A tyrosine flanked by lysine and arginine side chains marked the site that a nanobody was modelled to occupy on a kinesin light chain from Pleosporomycetidae. All structures and effects on binding were computed rather than measured, and may be mistaken.

Target sequence: MHRQTLATREKVLGKEHPDTLTSVYCLAYLLADRHRYDESAALYKRACAGYRTVLGNDHPTTRACREHYTKMLASREQDPASLPPKIP

Starting nanobody: QVQLVESGGGLVQVGGSLRLSCVVSGSIADGNVMGWYRQAPGKRREMVADIFDDGGTNYAGSVKGRFTISRDNAKKTSYLQMNNVKPEDTGVYYCRLYSRRSYWGQGTQVTVSS

Predicted starting complex, target first:
Amino acid sequence: MHRQTLATREKVLGKEHPDTLTSVYCLAYLLADRHRYDESAALYKRACAGYRTVLGNDHPTTRACREHYTKMLASREQDPASLPPKIP
Amino acid sequence: QVQLVESGGGLVQVGGSLRLSCVVSGSIADGNVMGWYRQAPGKRREMVADIFDDGGTNYAGSVKGRFTISRDNAKKTSYLQMNNVKPEDTGVYYCRLYSRRSYWGQGTQVTVSS
Repeated sequence: MHRQTLATREKVLGKEHPDTLTSVYCLAYLLADRHRYDESAALYKRACAGYRTVLGNDHPTTRACREHYTKMLASREQDPASLPPKIP
Repeated sequence: QVQLVESGGGLVQVGGSLRLSCVVSGSIADGNVMGWYRQAPGKRREMVADIFDDGGTNYAGSVKGRFTISRDNAKKTSYLQMNNVKPEDTGVYYCRLYSRRSYWGQGTQVTVSS
């Protein structure tokens, strides 16, 4: 559902539209909740960058996005299954 | 192996300026945050500033408007520009990298003198 909504909003509204960014943000949150941290990180980076550009660094929405991004990063750090394979 | 090396600490007069640098060796994962923390004698280590891989920043209220964090992704380096320093800014400054793990530098001493 959320990937379909994102694809539709990208085509109709554009990649930087606030509603498109909200879809990116929501998908990032759901992927993190399902322990898909690397996919989540890419989307949070996009959402946070988009919100910062459109609304500004200190806007409450941008700050909330960064806060959720930080929480996801902390969860990834604490999850042993999310660590990269050992590299000799 | 990821390692963080701080530099730029030292003695600075009240109202003066100092610039700290932190160089990261090793790979940095997508989805990362570089940060600076500090610890004064007898106090807990506290966040000073964070800069995200998208360029967004957060600051502790006590330093906002006086300190600026920046990063150079090509050099894998973060910077903390400290302006209008106060005696309360004295302490050991640690850089931190949130990547797939949390990494810390060894710390660099900043001493603000009147």

Numbering ran sequentially along each chain rather than by an antibody scheme. Initially, the binder's CDR2 lay against that tyrosine, target Tyr69, while CDR1 and CDR3 met target Arg76. Each step altered the incumbent, the best design so far.

The prediction for Asp30Pro/Asp53Asn was a setback. In the binder, Asp30 of CDR1 had made a backbone hydrogen bond to target Arg76, and Asp53 of CDR2 had rested against target Lys45 and hydrogen-bonded to Tyr69. The variant could not be placed reliably, and either backbone restriction or lost charge may have been responsible.

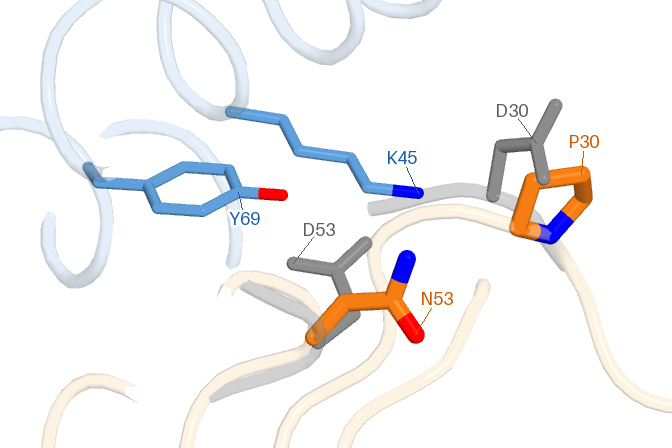
Asp30Pro/Asp53Asn on the earlier pose near target Lys45 and Tyr69, with old side chains gray, new ones orange and target residues blue. The close-ups each come from a single predicted structure, whose polar contacts are dashed; a bond that most other predictions lack is treated as absent in the text.

Introduced into the incumbent, Gly31Asp produced no net change in predicted binding. This CDR1 position exchanged a backbone hydrogen bond to target Arg76 for packing and a salt bridge with Lys45. Elsewhere, binder Asn58 gained a hydrogen bond to the backbone of target Arg63 and binder Asp54 left target Ala49, so gains and losses may have cancelled.

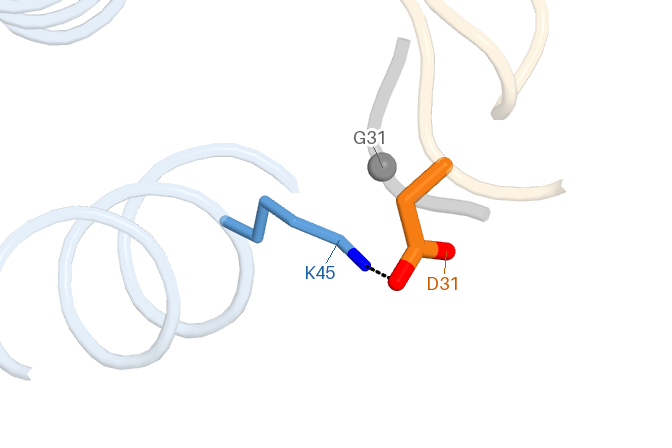
Gly31Asp beside target Lys45, with the old binder laid onto the new pose.

What Asn32Asp/Asp54Pro did to modelled binding was weaken it greatly. Asn32 of CDR1 had only grazed target Tyr69 and Leu73, whereas Asp54 of CDR2 had lain against target Cys48 and Ala49 and held Arg52 by a salt bridge and a backbone hydrogen bond. No dependable pose emerged. Proline cannot form that bridge, a plausible but unisolated cause.

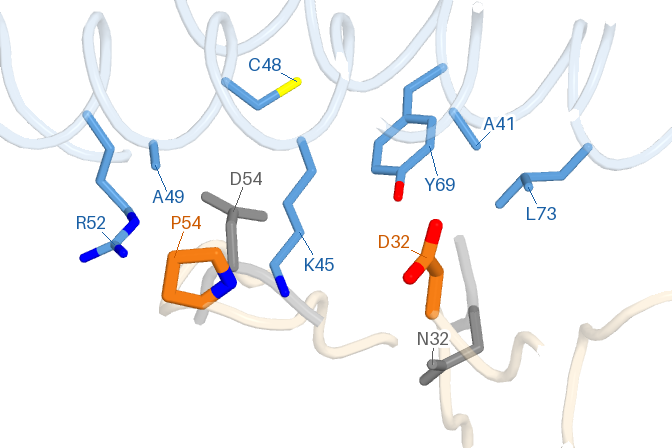
Asn32Asp/Asp54Pro on the earlier pose, with target residues including Arg52, Tyr69 and Leu73.

With Arg101Lys in place, the binder probably underperformed the incumbent in the prediction. Arg101 of CDR3 had leaned on target Leu83, but lysine found no lasting partner. The pose shifted, separating binder Asp54 from target Ala49 and binder Arg100 from target Asp38. Positive charge alone seemed not to replace arginine's longer, flat-ended side chain.

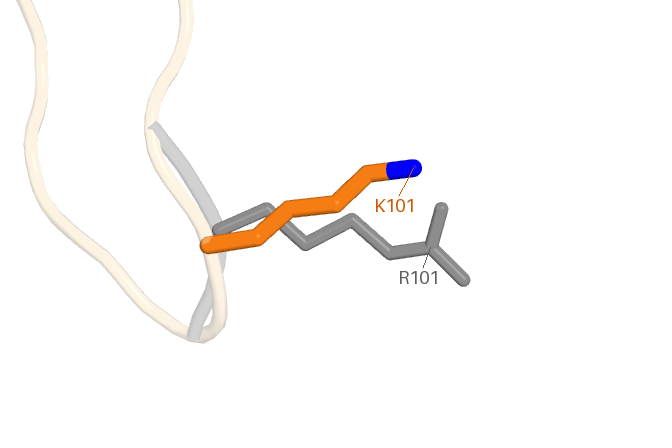
Arg101Lys, with the old binder laid onto the new pose.

In summary, Asp53Glu was computed to be neutral. The longer acid stayed against target Lys45 and formed a salt bridge with it, but gave up the hydrogen bond to Tyr69, apparently an even trade.

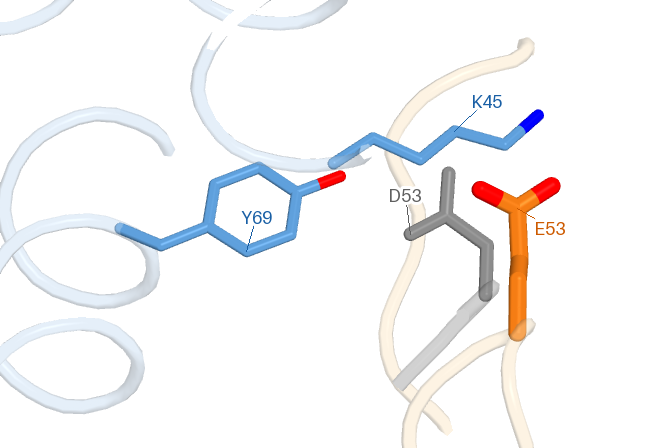
Asp53Glu with target Lys45 and Tyr69.

Placed in the incumbent, Arg100Pro yielded no net change in expected binding. This CDR3 arginine had bridged to target Asp38, hydrogen-bonded to the Ser82 backbone and rested on Pro84, but it also sat near the like-charged target Arg76. Proline merely brushed target Arg76 and Glu77. Relief of repulsion, with a new hydrogen bond from binder Asn58 to the target Arg63 backbone, may have offset the losses.

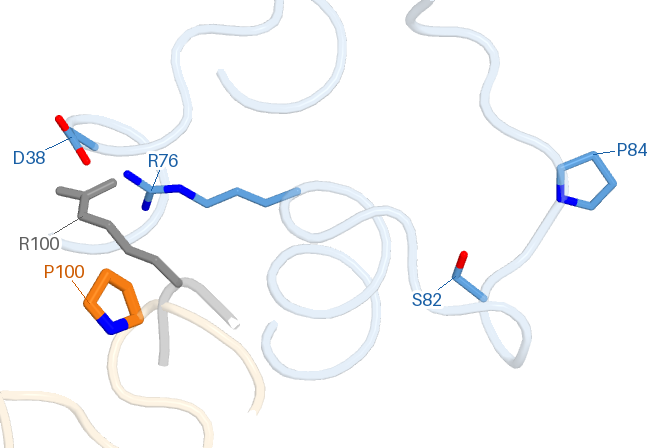
Arg100Pro with target Asp38, Arg76, Ser82 and Pro84.

The effect of Gly56Trp was to weaken predicted binding. Gly56 of CDR2 had lain just within reach of target Arg52, Asn57 and Arg66, and the variant's placement was uncertain. The indole may have lacked room, or the loop may have needed glycine's backbone freedom.

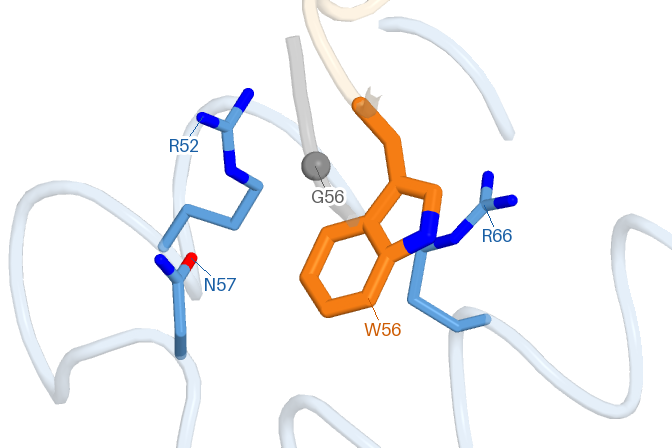
Gly56Trp with target Arg52, Asn57 and Arg66.

Carrying Gly31Ser/Gly56Tyr, the binder was predicted to fall far short of the incumbent. Binder Gly31 had hydrogen-bonded through its backbone to target Arg76, and no trustworthy pose showed what replaced this. An aromatic ring at position 56 was again suspect, although the changes were not separated.

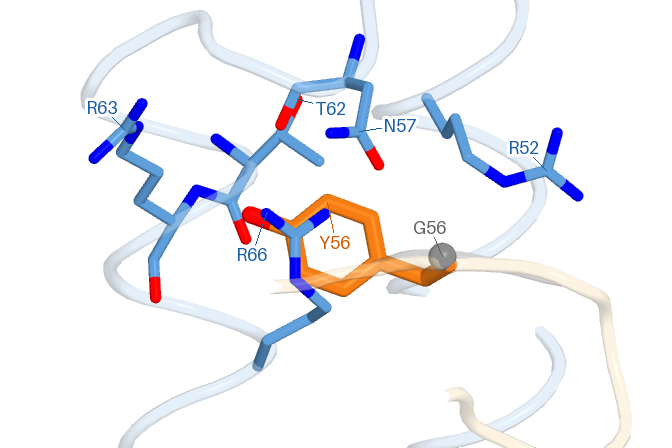
Gly56Tyr on the earlier pose, near target Arg52, Asn57, Thr62, Arg63 and Arg66.

The computed verdict on Arg100Gly was a setback. Glycine removed the side chain that had reached target Asp38, Ser82 and Pro84, and the complex became ill-defined. Since proline had been tolerated here, added CDR3 flexibility was a likelier cause than the missing contacts.

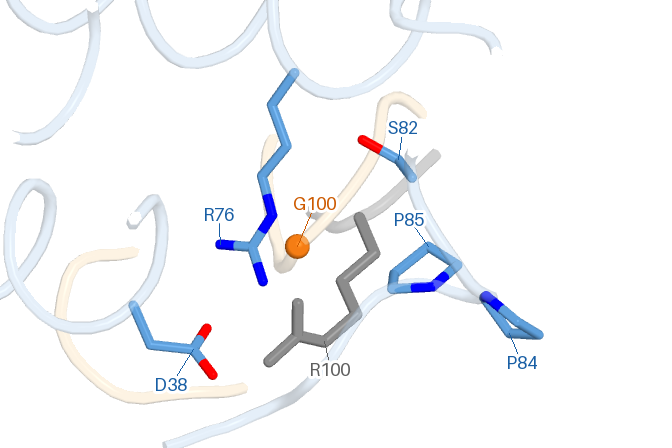
Arg100Gly with target Asp38, Arg76, Ser82, Pro84 and Pro85.

Introduced into the incumbent, Phe52Leu/Ser99Thr produced a loss in modelled binding. Phe52 of CDR2 had packed against target Arg66 and Tyr69, and the backbone of Ser99 in CDR3 had hydrogen-bonded to target Arg76. The variant had no convincing placement. Leucine lacks the flat ring suited to arginine and tyrosine neighbours, though threonine's branching could also have disturbed its loop.

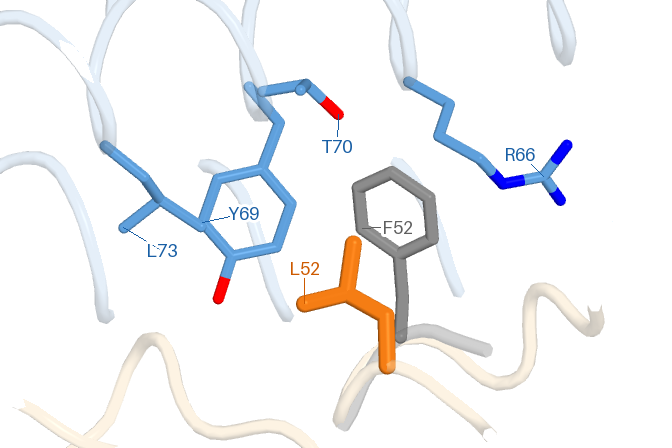
Phe52Leu with target Arg66, Tyr69, Thr70 and Leu73.

What Asn32Leu/Asp54Trp did to predicted binding was weaken it severely. Binder Asn32 had made little contact, but replacing Asp54 again removed the acid paired with target Arg52, this time adding bulk near Cys48 and Ala49. Without a reliable pose or a single change for comparison, that explanation remained an inference.

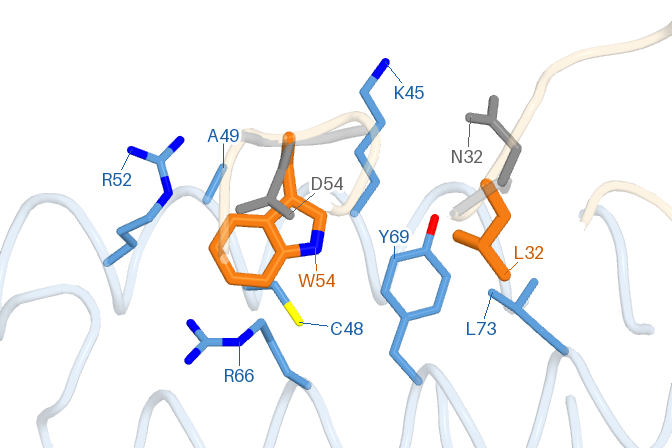
Asn32Leu/Asp54Trp on the earlier pose, with target residues including Cys48, Ala49, Arg52 and Tyr69.

With Ser102Ile in place, the binder was predicted to outperform the incumbent, and the change was carried forward. Ser102 of CDR3 had made a backbone hydrogen bond to target Glu77, whereas isoleucine only skimmed that residue. The contacts did not explain the gain.

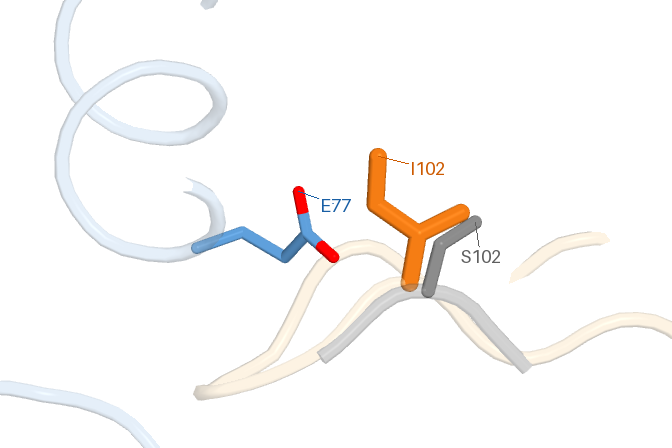
Ser102Ile beside target Glu77.

The prediction for Gly31Ser/Asn58Asp was a large improvement, and both changes joined the incumbent. Binder Ser31 left target Arg76, hydrogen-bonded to the Ala41 backbone and nestled against Ala41 and Tyr69. In CDR2, the new Asp58 replaced a hydrogen bond to target Arg66 with salt bridges to Arg63 and Arg66, a natural match for this basic patch.

The surroundings adjusted as well. The backbone of binder Asp30 switched from target Arg76 to Lys45, and binder Asp53 and Ile102 settled against target Tyr69 and Ala74, respectively, while binder Asp54 lost its packing with target Cys48 and a hydrogen bond to the Ala49 backbone. Neither change could be credited alone, but Ser31 now seemed less likely to have caused the earlier loss with Gly56Tyr.

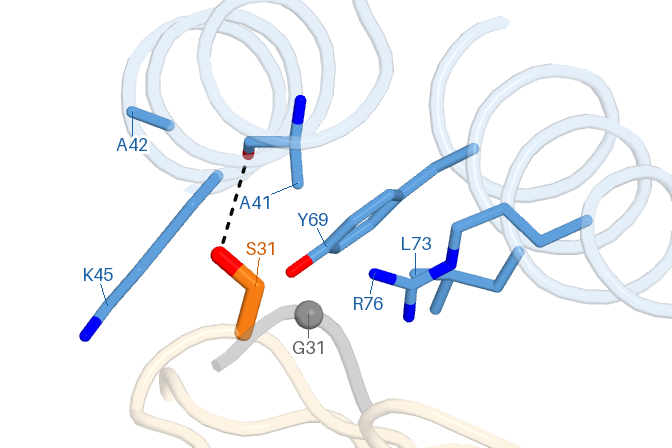
Gly31Ser with target Ala41, Ala42, Lys45, Tyr69, Leu73 and Arg76.

Added to this incumbent, Asp53Tyr produced a large loss in computed binding. Tyrosine still lay against target Lys45 but lost aspartate's packing and hydrogen bond with Tyr69. Binder Ser31 also lost its hydrogen bond to target Ala41 and its contact with Tyr69, and binder Ile102 left target Ala74, suggesting that the ring unsettled the wider interface.

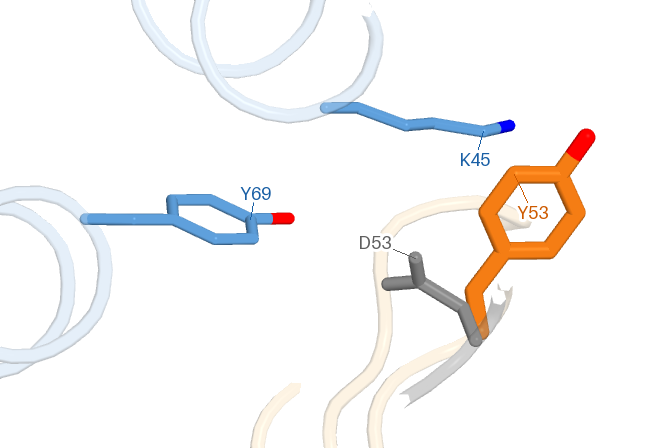
Asp53Tyr with target Lys45 and Tyr69.

The effect of Arg100Leu was to leave predicted binding about as it was. Leucine forfeited the salt bridge to target Asp38 and only lightly met Arg76, Glu77 and Leu83. As with proline, the bridge appeared dispensable, though the incumbent kept its arginine.

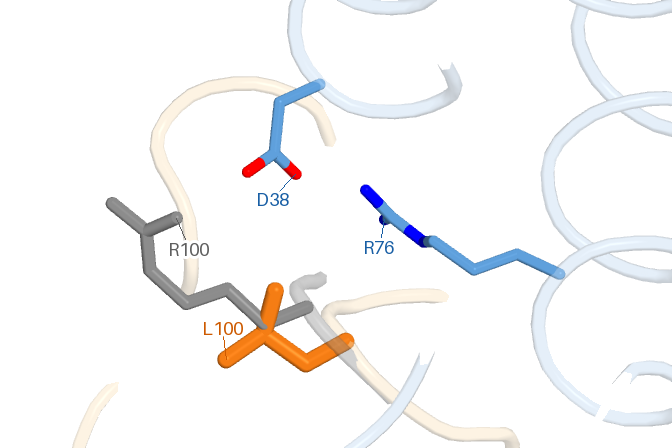
Arg100Leu with target Asp38 and Arg76.

With Asp58Ser/Arg100Ile in place, the binder was modelled to perform far below the incumbent. Ser58 lost the salt bridges to target Arg63 and Arg66, scarcely reaching the latter, and Ile100 gave up target Asp38 for a glancing contact with Arg76. Given the tolerance for leucine at position 100, the missing acid was the likelier cause, although isoleucine was never tested alone.

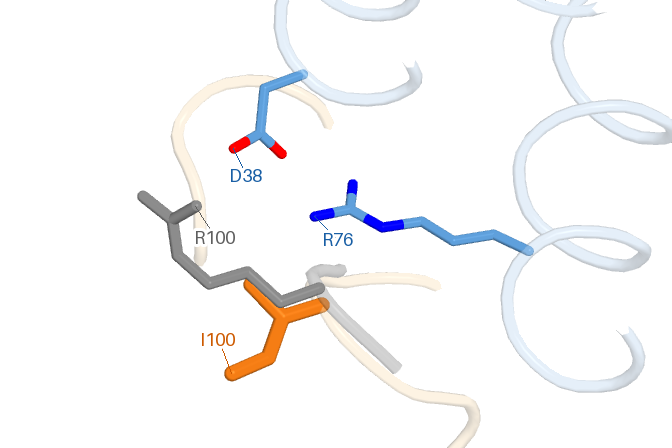
Arg100Ile with target Asp38 and Arg76.

In summary, Phe52Trp/Asp53Thr was a large predicted setback. Both original residues had pressed on target Tyr69, with binder Phe52 also meeting target Arg66 and binder Asp53 meeting target Lys45. The variant could not be positioned with confidence. A larger ring, a lost acid or both may have spoiled the fit around the tyrosine.

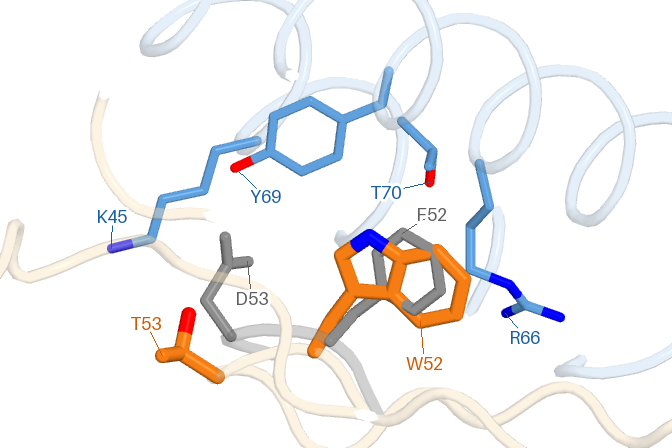
Phe52Trp/Asp53Thr on the earlier pose, near target Lys45, Arg66, Tyr69 and Thr70.

Introduced into the incumbent, Asp53Phe caused a steep loss in expected binding. Phenylalanine kept the packing against target Lys45 and Tyr69 but could not hydrogen-bond to the latter. Binder Ser31 and Val33 gained contacts with target Tyr69, as did binder Phe52 with target Thr70, but CDR1 lost its hold on target Ala41 and Lys45. Extra packing seemingly could not replace a compact acid here.

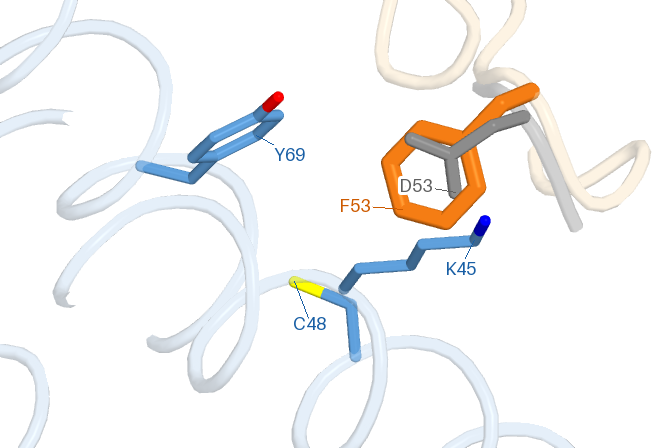
Asp53Phe with target Lys45, Cys48 and Tyr69.

What Val33Gly/Arg100Met did to computed binding was weaken it sharply. Val33 of CDR1 had made only marginal contact with target Thr70 and Leu73, binder Arg100 had bridged to target Asp38, and no credible pose remained. These contacts explained little, since that bridge had seemed expendable; glycine may instead have loosened the base of CDR1.

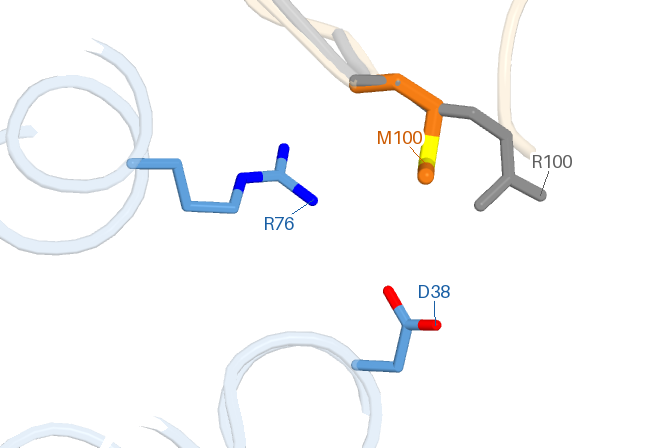
Arg100Met on the earlier pose, near target Asp38 and Arg76.

The best design overall carried Gly31Ser/Asn58Asp/Ser102Ile. Its interface was modelled with confidence, and it was predicted to bind far better than the starting nanobody.

Final sequence: QVQLVESGGGLVQVGGSLRLSCVVSGSIADSNVMGWYRQAPGKRREMVADIFDDGGTDYAGSVKGRFTISRDNAKKTSYLQMNNVKPEDTGVYYCRLYSRRIYWGQGTQVTVSS

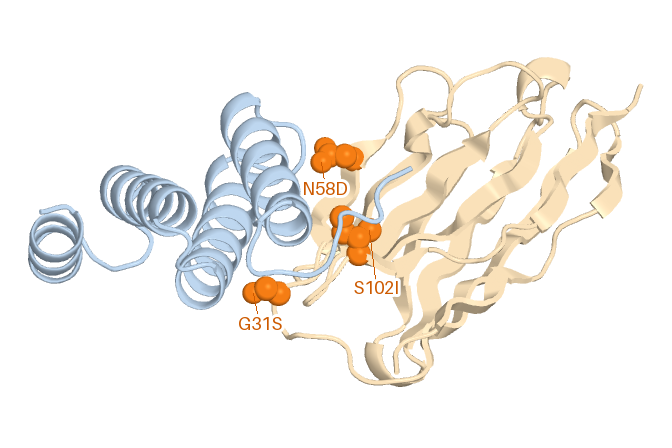
The whole final complex, with the target pale blue, the binder pale orange and the side chains of Gly31Ser/Asn58Asp/Ser102Ile as orange spheres.

Taken together, the predictions favored an acidic CDR2 against this largely basic site: binder Asp53 at target Lys45 and Tyr69, where glutamate was also tolerated, binder Asp54 at target Arg52, and binder Asp58 at target Arg63 and Arg66. Around target Tyr69, the preferred binder kept the aromatic Phe52 and placed a small, polar Ser31 against target Ala41. In CDR3, it set Tyr98 and a hydrophobic Ile102 against the helix bearing target Ala74, and Arg101 was probably worth retaining, whereas position 100 accepted proline or leucine. The predictions disfavored aromatic residues at binder positions 53 and 56 and glycine at 100 and, on the evidence of paired changes only, replacing Val33, Phe52, Asp54 or Asp58.